The target is a putative ATP-dependent zinc protease domain-containing protein from the DPANN group.

Target sequence, possibly a single domain of the protein: MQERVVLGLTESILVGKLEVIARIDTGATSSSIDKALVDKLNLGPVITSKIIKSASGTKERPVIKAVIQLKNIEIEDEFTVADRSHMTYPVLIGQPILKKGQFLIDPLKEVKK

Starting nanobody (VHH), numbered sequentially like the target: EVQLVESGGGLVQPGGSLRLSCAASGGTSSIYNIGWFRQAPGKEREFVAAINSKRGTTAYADSVKGRFTISADNSKNTAYLQMNSLKPEDTAVYYCAKLNVSGGLDWGQGTLVTVSS

Modelled complex:
Amino acid sequence: MQERVVLGLTESILVGKLEVIARIDTGATSSSIDKALVDKLNLGPVITSKIIKSASGTKERPVIKAVIQLKNIEIEDEFTVADRSHMTYPVLIGQPILKKGQFLIDPLKEVKK
Amino acid sequence: EVQLVESGGGLVQPGGSLRLSCAASGGTSSIYNIGWFRQAPGKEREFVAAINSKRGTTAYADSVKGRFTISADNSKNTAYLQMNSLKPEDTAVYYCAKLNVSGGLDWGQGTLVTVSS
């Protein structure tokens, strides 16, 4: 039985060559990325849009593909683009990436900043 | 402040061709990361094609691969969608869209393409 890689509630990732801290969110049906990172790394093109429903209302968000490195595993997947300037972390990793990498989540795992 | 203006739509017979243009103006507009979407009556807007001219990458919906070609001319601040082998199913209003600095999309007003015999 192959041992599955364990993630904490946050993890350091690479987007391109840039290291950022991502929130790991098992409740999110999609991953998201801050627009500032998209601009800085010239990510895109936009390949679709999604309607995102939340407590604050309904918004249409662009979707891009991006490659990240998480625990030395390279994963390409879709990210919704949002203004995350008021959020602690510029990237949120949701269910699709967690499934692709076959990750386990340990909330007790300490996060290095 | 960025304005996107589509043109080139019209009525065409099945099997025909059209070339759509998306001209960008105003602000610090850049067409390097721009896409085409379409919306048929009674249907949701869907992705057609996109280009990132700084990275040299394109993406196409499966329904248009091999028939449509997206390109950009940065000197004219214009993106193009060459549509060949058109089918009645391609009938829609075509919109160009650009990722804006706030993380959303700036949309053009649309150009109608009708494919009918």

Every structure and binding outcome here comes from computation, and nothing has been measured.

## Variant 1: G103L

For G103L, the predicted binding verdict is unfavorable. In the starting design, Gly103 of CDR3 only grazes the target's Lys35, Pro62, Val81 and Ala82. With leucine there, the nanobody cannot be placed reliably on the target. Glycine has no side chain, so a likely explanation is that leucine needs more room than this spot offers. The starting design remains the incumbent, the design to beat.

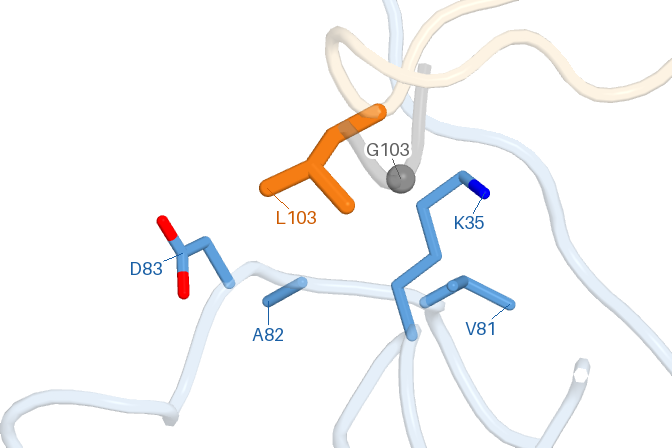
G103L beside target Lys35, Val81, Ala82 and Asp83, with the old side chain in gray, the new one in orange and target residues in blue. Each close-up shows one of several predicted models, with close polar atoms joined by dashes; the discussion ignores those that don't recur across predictions.

## Variant 2: L105I

Carrying L105I, the modelled complex appears about as stable as the incumbent. Leu105 in CDR3 rests against the target's Val46 and Pro62. Isoleucine, equal in size but branched closer to the backbone, keeps Pro62 and trades Val46 for Glu60. The exchange seems to be an even one, and leucine stays.

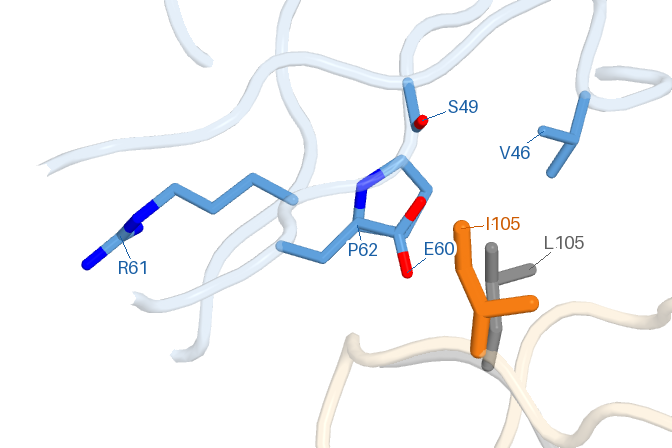
L105I with target Val46, Ser49, Glu60, Arg61 and Pro62.

## Variant 3: T57S

T57S moves predicted binding in neither direction. Threonine and serine at this CDR2 position both just brush the target loop at Gly44 and Pro45, so the methyl group that serine lacks probably contributes little. The nanobody's framework Trp107 picks up a contact with target Glu60, without a clear benefit. Thr57 is retained.

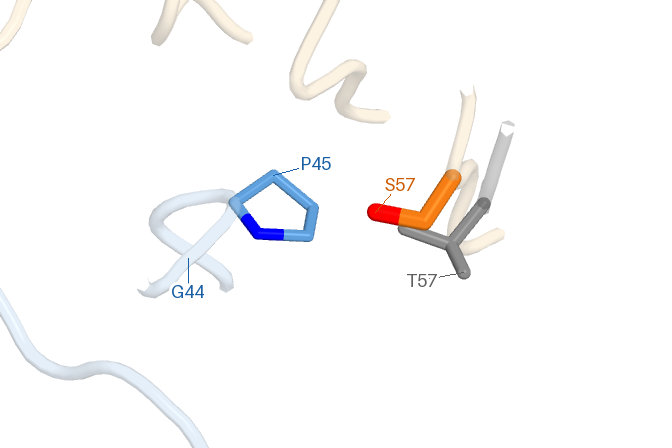
T57S with target Gly44 and Pro45.

## Variant 4: V101I

Looking at V101I, the computed verdict is neutral. Val101 in CDR3 makes only glancing contact with Lys35 on a target helix, and the extra carbon of isoleucine gets no firmer hold. The nanobody's Leu99 also loses touch with target Val46. The incumbent is unchanged.

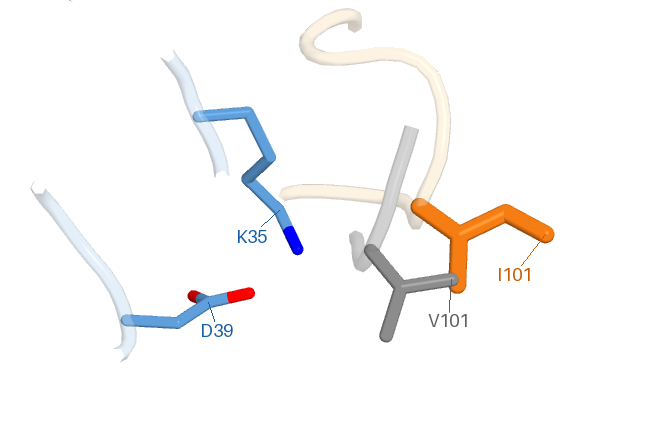
V101I with target Lys35 and Asp39.

## Variant 5: S102A

With S102A, the predicted complex looks roughly as stable as the incumbent. This CDR3 residue sits at the fringe of target Asp83 both before and after. A serine hydroxyl can hydrogen bond to a carboxylate, but no such bond appears here, which may be why removing it costs so little. Ser102 stays.

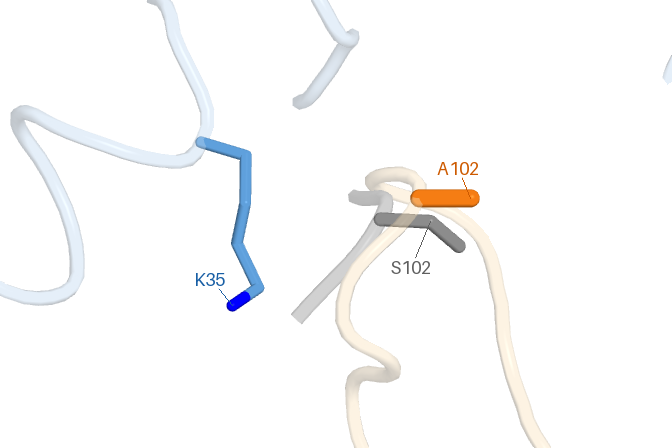
S102A with target Lys35.

## Variant 6: G103A

G103A shifts predicted binding upward. Where glycine only skims the surface, alanine settles against the target's Lys35, Val81, Ala82 and Asp83, although the nanobody's Leu99 gives up target Val46.

Set beside G103L, this suggests a shallow recess with space for a methyl group but too little for leucine. Alanine also restricts backbone motion, which may help hold CDR3 in shape. This variant becomes the incumbent.

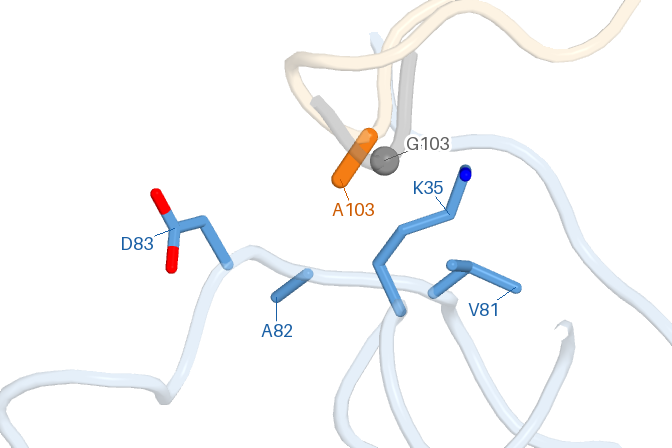
G103A with target Lys35, Val81, Ala82 and Asp83.

## Variant 7: L105N

The predicted verdict on L105N is strongly unfavorable. Leucine covers the target's Val46 and Pro62, whereas the asparagine variant finds no dependable binding arrangement. The two side chains are similar in shape, so polarity is the likely cause. Burying an amide strips away its water, and these nonpolar target side chains offer no hydrogen bonds in return. The incumbent keeps Leu105.

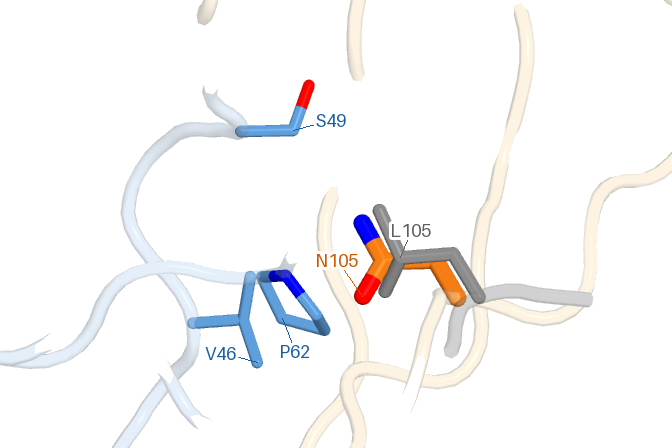
L105N laid onto the earlier design's pose, with target Val46, Ser49 and Pro62.

## Variant 8: I31S and V101S

Carrying I31S and V101S, the modelled complex appears more stable than the incumbent. Position 31 in CDR1 has no consistent target contact in either form, and position 101 still only brushes target Lys35.

The differences arise elsewhere. The nanobody's Asn33 meets target Val46, its Asn52 hydrogen bonds to the backbone of target Leu43, and its Lys54 lies against target Asn42. Meanwhile, Asn52 loses target Pro45 and Leu99 loses target Val81. Small polar residues at the rim may let the loops settle differently, but neither mutation can be credited alone. Both pass into the new incumbent.

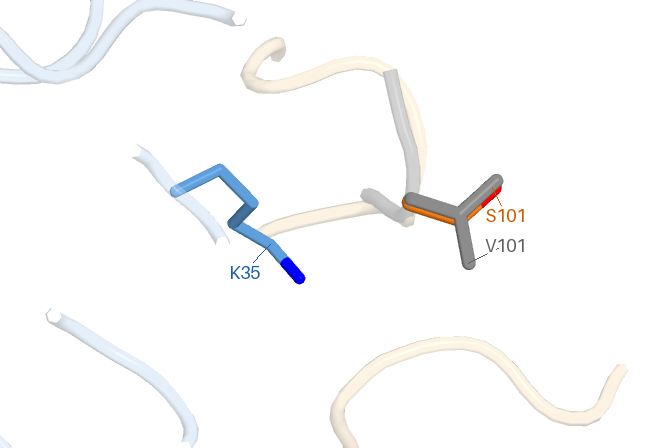
V101S with target Lys35.

## Variant 9: L105F

For L105F, the direction of predicted binding is upward. In the incumbent, Leu105 now leans only on target Pro62, while phenylalanine spans the target's Val46, Ser49, Glu60 and Pro62. A broad, flat ring plausibly covers this patch more fully, and aromatic rings stack well against proline.

The nanobody's framework contacts adjust too: Phe37 moves from target Thr48 to Ser49, and Phe47 gains target Val46 and Thr48. Its Asn33 and Ala50 let go of target Val46 and Pro45, respectively. Phe105 is carried forward.

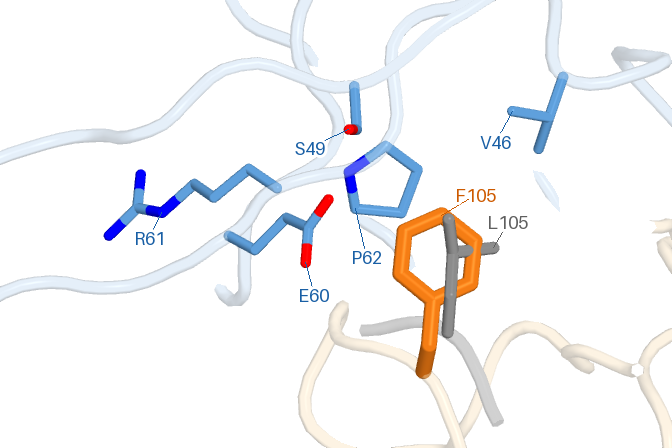
L105F with target Val46, Ser49, Glu60, Arg61 and Pro62.

## Variant 10: F105M

Looking at F105M, the computed binding verdict is unfavorable. Methionine holds on to the target's Val46 and Pro62 but misses Ser49 and Glu60, and the surrounding adjustments that came with phenylalanine are reversed. Hydrophobicity alone therefore seems insufficient to match the ring, since a slim, flexible chain covers less of the patch. Phe105 stays.

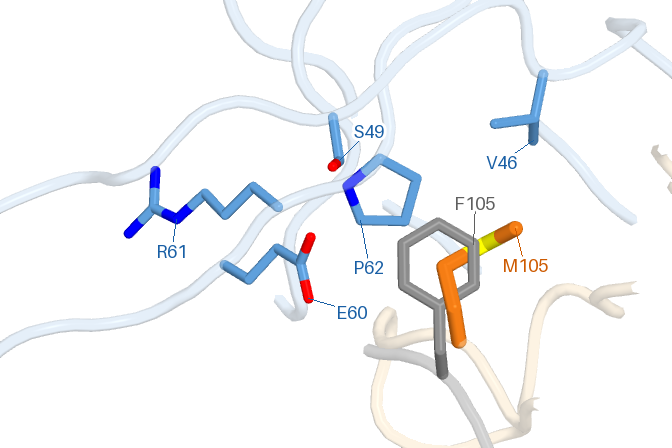
F105M with target Val46, Ser49, Glu60, Arg61 and Pro62.

## Variant 11: S31E and A50L

With S31E and A50L, the predicted complex appears far less stable than the incumbent. Ser31 lightly touches the target's Lys35 and Asp39. Glutamate forms a salt bridge with the lysine, but also brings its negative charge close to the aspartate. In CDR2, leucine at position 50 contacts target Val46 just as alanine does.

The nanobody's Asn33 and Asn52 lose their hydrogen bonds to the backbone of target Leu43 and Asn42, respectively. Its Phe47 loses target Val46, while Ala103 regains target Lys35. Charge repulsion, crowding by leucine or both could be responsible, and neither mutation is kept.

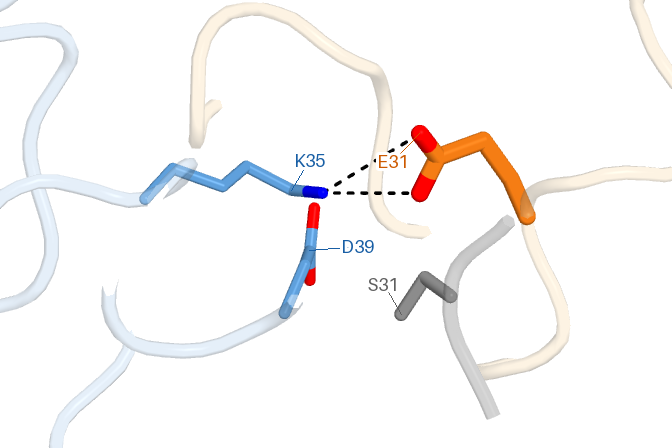
S31E with target Lys35 and Asp39.

## Variant 12: N52L and F105Y

Together, N52L and F105Y send predicted binding sharply downward. The variant has no trustworthy docked structure, so only the old contacts offer clues. Asn52 in CDR2 hydrogen bonds to the backbone of target Asn42 and Leu43, which a leucine side chain cannot do. Tyrosine adds a hydroxyl to the ring that covers target Val46 and Pro62, where it may lack room or a partner. Either change could be the cause, and the incumbent stands.

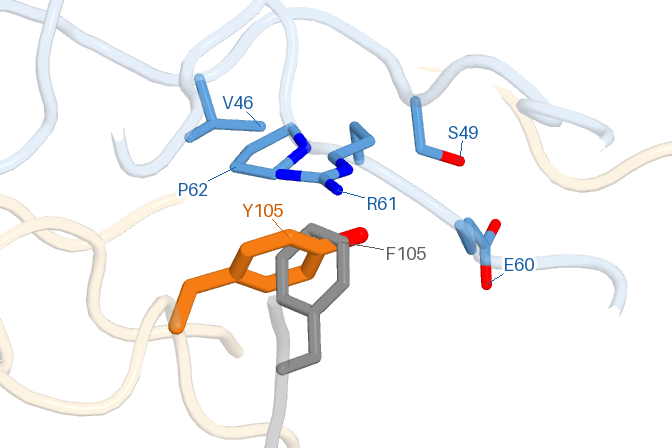
F105Y with target Val46, Ser49, Glu60, Arg61 and Pro62.

## Variant 13: R55N

On R55N, the predicted verdict is neutral. Arg55 in CDR2 lies along target Asn42 and hydrogen bonds to its backbone, while the shorter asparagine hardly reaches it. The nanobody's Asn52, however, gains a hydrogen bond to that same target residue, which may make up the difference. Arg55 is retained.

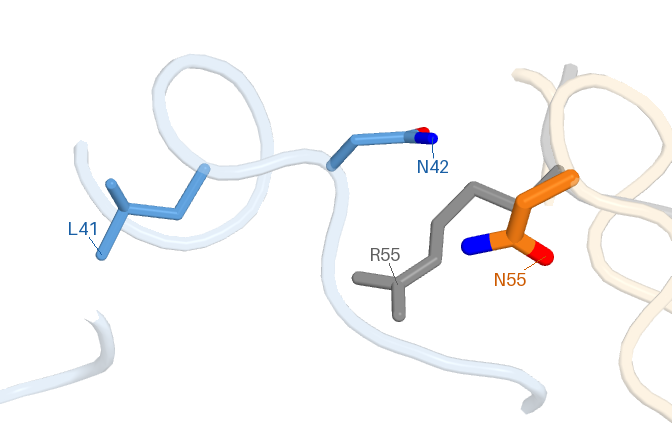
R55N with target Leu41 and Asn42.

## Variant 14: T57I and A103F

Carrying T57I and A103F, the complex is predicted to be much less stable than the incumbent. Before the change, Thr57 skims the target's Gly44 and Pro45, and Ala103 fits against its Val81, Ala82 and Asp83. Afterwards, no reliable placement emerges. Crowding by phenylalanine would agree with the leucine result at position 103, though a contribution from Ile57 cannot be excluded. Both mutations are dropped.

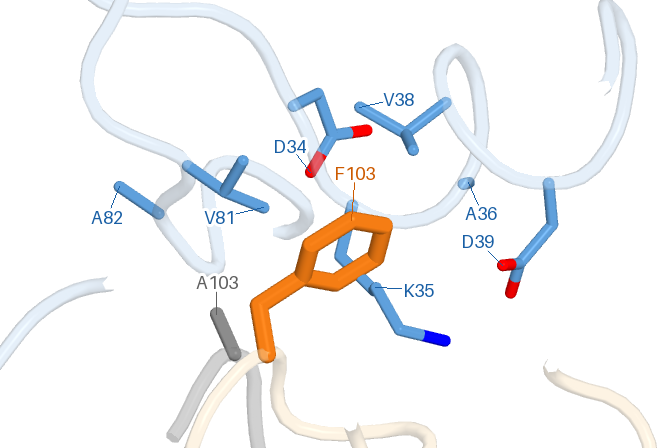
A103F laid onto the earlier design's pose, with target Asp34, Lys35, Ala36, Val38, Asp39, Val81 and Ala82.

## Variant 15: S102G

S102G leaves predicted binding essentially level. Glycine, like serine, has only a marginal contact with target Asp83. Taken with the alanine variant, this suggests that the side chain at 102 matters little among small residues, in contrast to neighboring position 103. The incumbent keeps its serine.

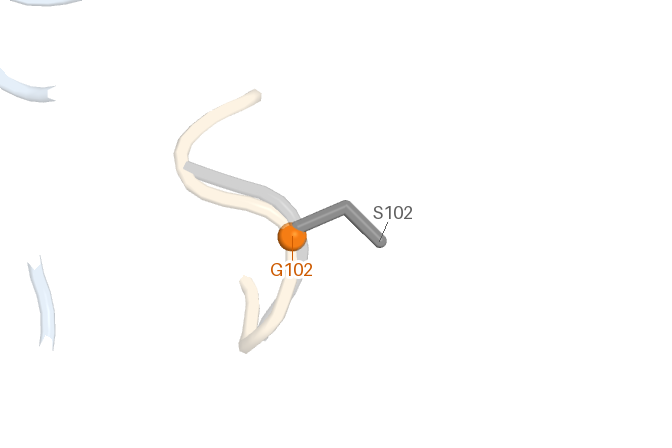
S102G, with no target residue near enough to be drawn.

## Variant 16: S53T

Looking at S53T, the computed binding verdict is favorable. Neither serine nor threonine at this CDR2 position makes a lasting contact with the target, so the contacts do not explain the gain. Threonine's branched side chain might steady the loop next to the nanobody's Asn52, but that is conjecture. This variant becomes the incumbent.

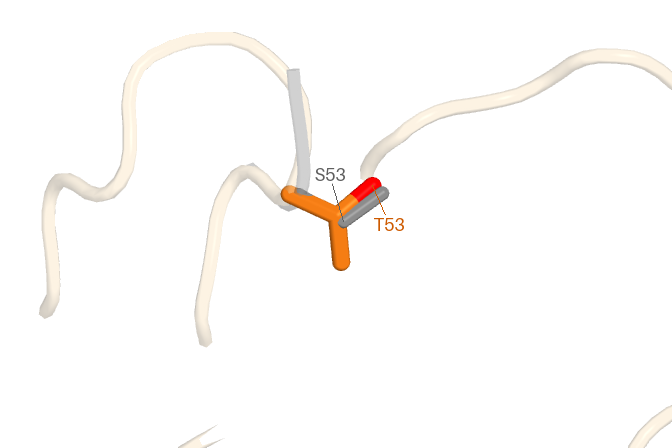
S53T, with no target residue near enough to be drawn.

## Variant 17: K54R

With K54R, the modelled complex appears about as stable as the incumbent. Lys54 in CDR2 rests against target Asn42, and arginine keeps the positive charge while forming a hydrogen bond to it. The nanobody's Tyr32 and Asn52 also gain contacts with target Asp39 and Gly44, respectively. A new hydrogen bond may yield little if it merely replaces one to water. Lys54 stays.

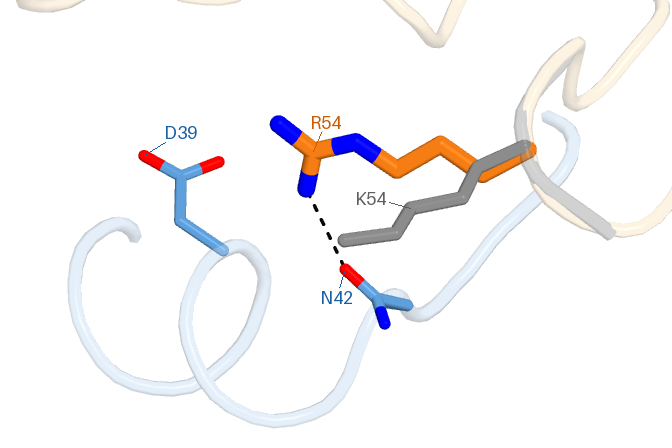
K54R with target Asp39 and Asn42.

## Variant 18: I51L

For I51L, predicted binding moves steeply downward. Both residues only graze target Pro45, so the interface contacts leave the drop unexplained. This CDR2 position usually points into a nanobody's own core, where moving a branch point could disturb the support for the loop. Ile51 is retained.

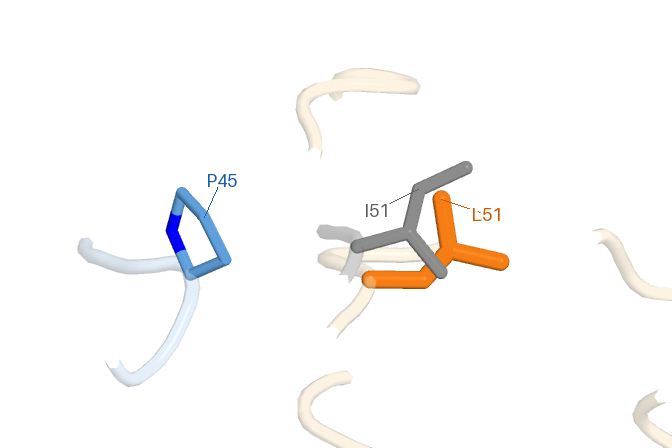
I51L with target Pro45.

## Variant 19: L99F

The predicted verdict on L99F is unfavorable. Leu99 in CDR3 sits against the target's Lys35 and Pro62, and phenylalanine keeps these while adding Val46 and Ile64. The wider contact does not account for the decline. The rigid ring may fit with some strain, a reminder that touching more of the target need not mean fitting it better. Leu99 stays.

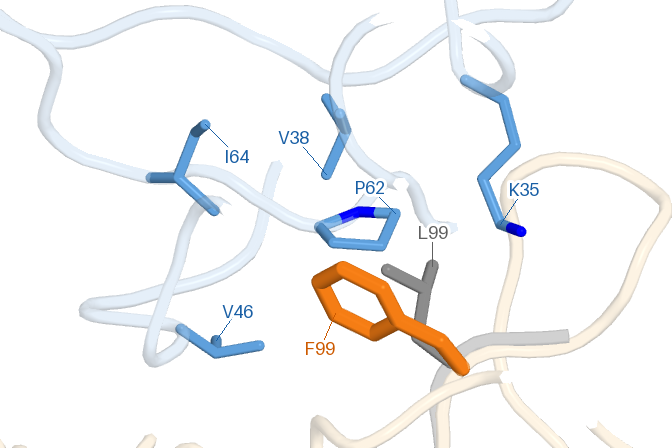
L99F with target Lys35, Val38, Val46, Pro62 and Ile64.

## The resulting design and what the target favors

The best design overall is variant 16, which carries I31S, S53T, V101S, G103A and L105F. It is predicted to bind far better than the starting nanobody, and its interface is modelled with confidence.

Final sequence: EVQLVESGGGLVQPGGSLRLSCAASGGTSSSYNIGWFRQAPGKEREFVAAINTKRGTTAYADSVKGRFTISADNSKNTAYLQMNSLKPEDTAVYYCAKLNSSAGFDWGQGTLVTVSS

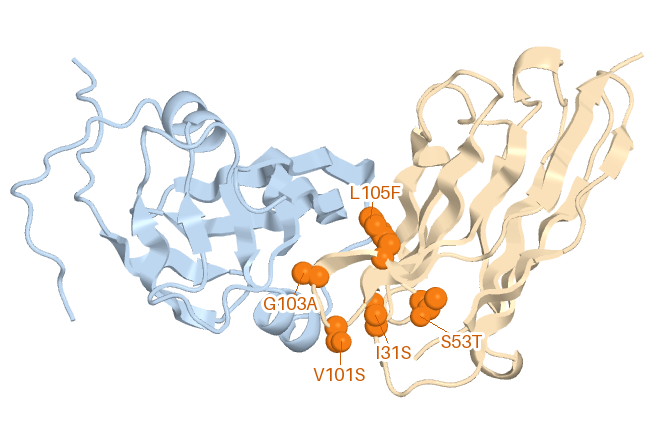
The whole final complex, with the target in pale blue, the nanobody in pale orange and the side chains that differ from the start as orange spheres.

The predictions favor nonpolar side chains in CDR3, each sized to its site. Position 105 does best with phenylalanine, spread over the target's Val46, Ser49, Glu60 and Pro62. Position 103 prefers alanine against target Val81, Ala82 and Asp83, and position 99 prefers leucine against target Lys35 and Pro62.

Along the target's Leu41 to Leu43 stretch, the favored design offers polar side chains: Asn33, Asn52 and Arg55 hydrogen bond to the backbone, although Arg55 can give way to asparagine. The nanobody's framework, never mutated here, also takes part. Phe37 and Phe47 cover the target from Val46 to Ser49, while Arg45 forms a salt bridge with target Glu60 and Trp107 lies against it. Away from the main contacts, the models favor Thr53 and the pairing of Ser31 with Ser101, and tolerate conservative changes at nanobody positions 54, 57 and 102.

The predictions argue against bulk at nanobody position 103, asparagine or methionine in place of the ring at 105, phenylalanine at 99 and leucine at 51. They also strongly disfavor S31E with A50L, N52L with F105Y, and T57I with A103F, though each of those verdicts belongs to the pair as a whole.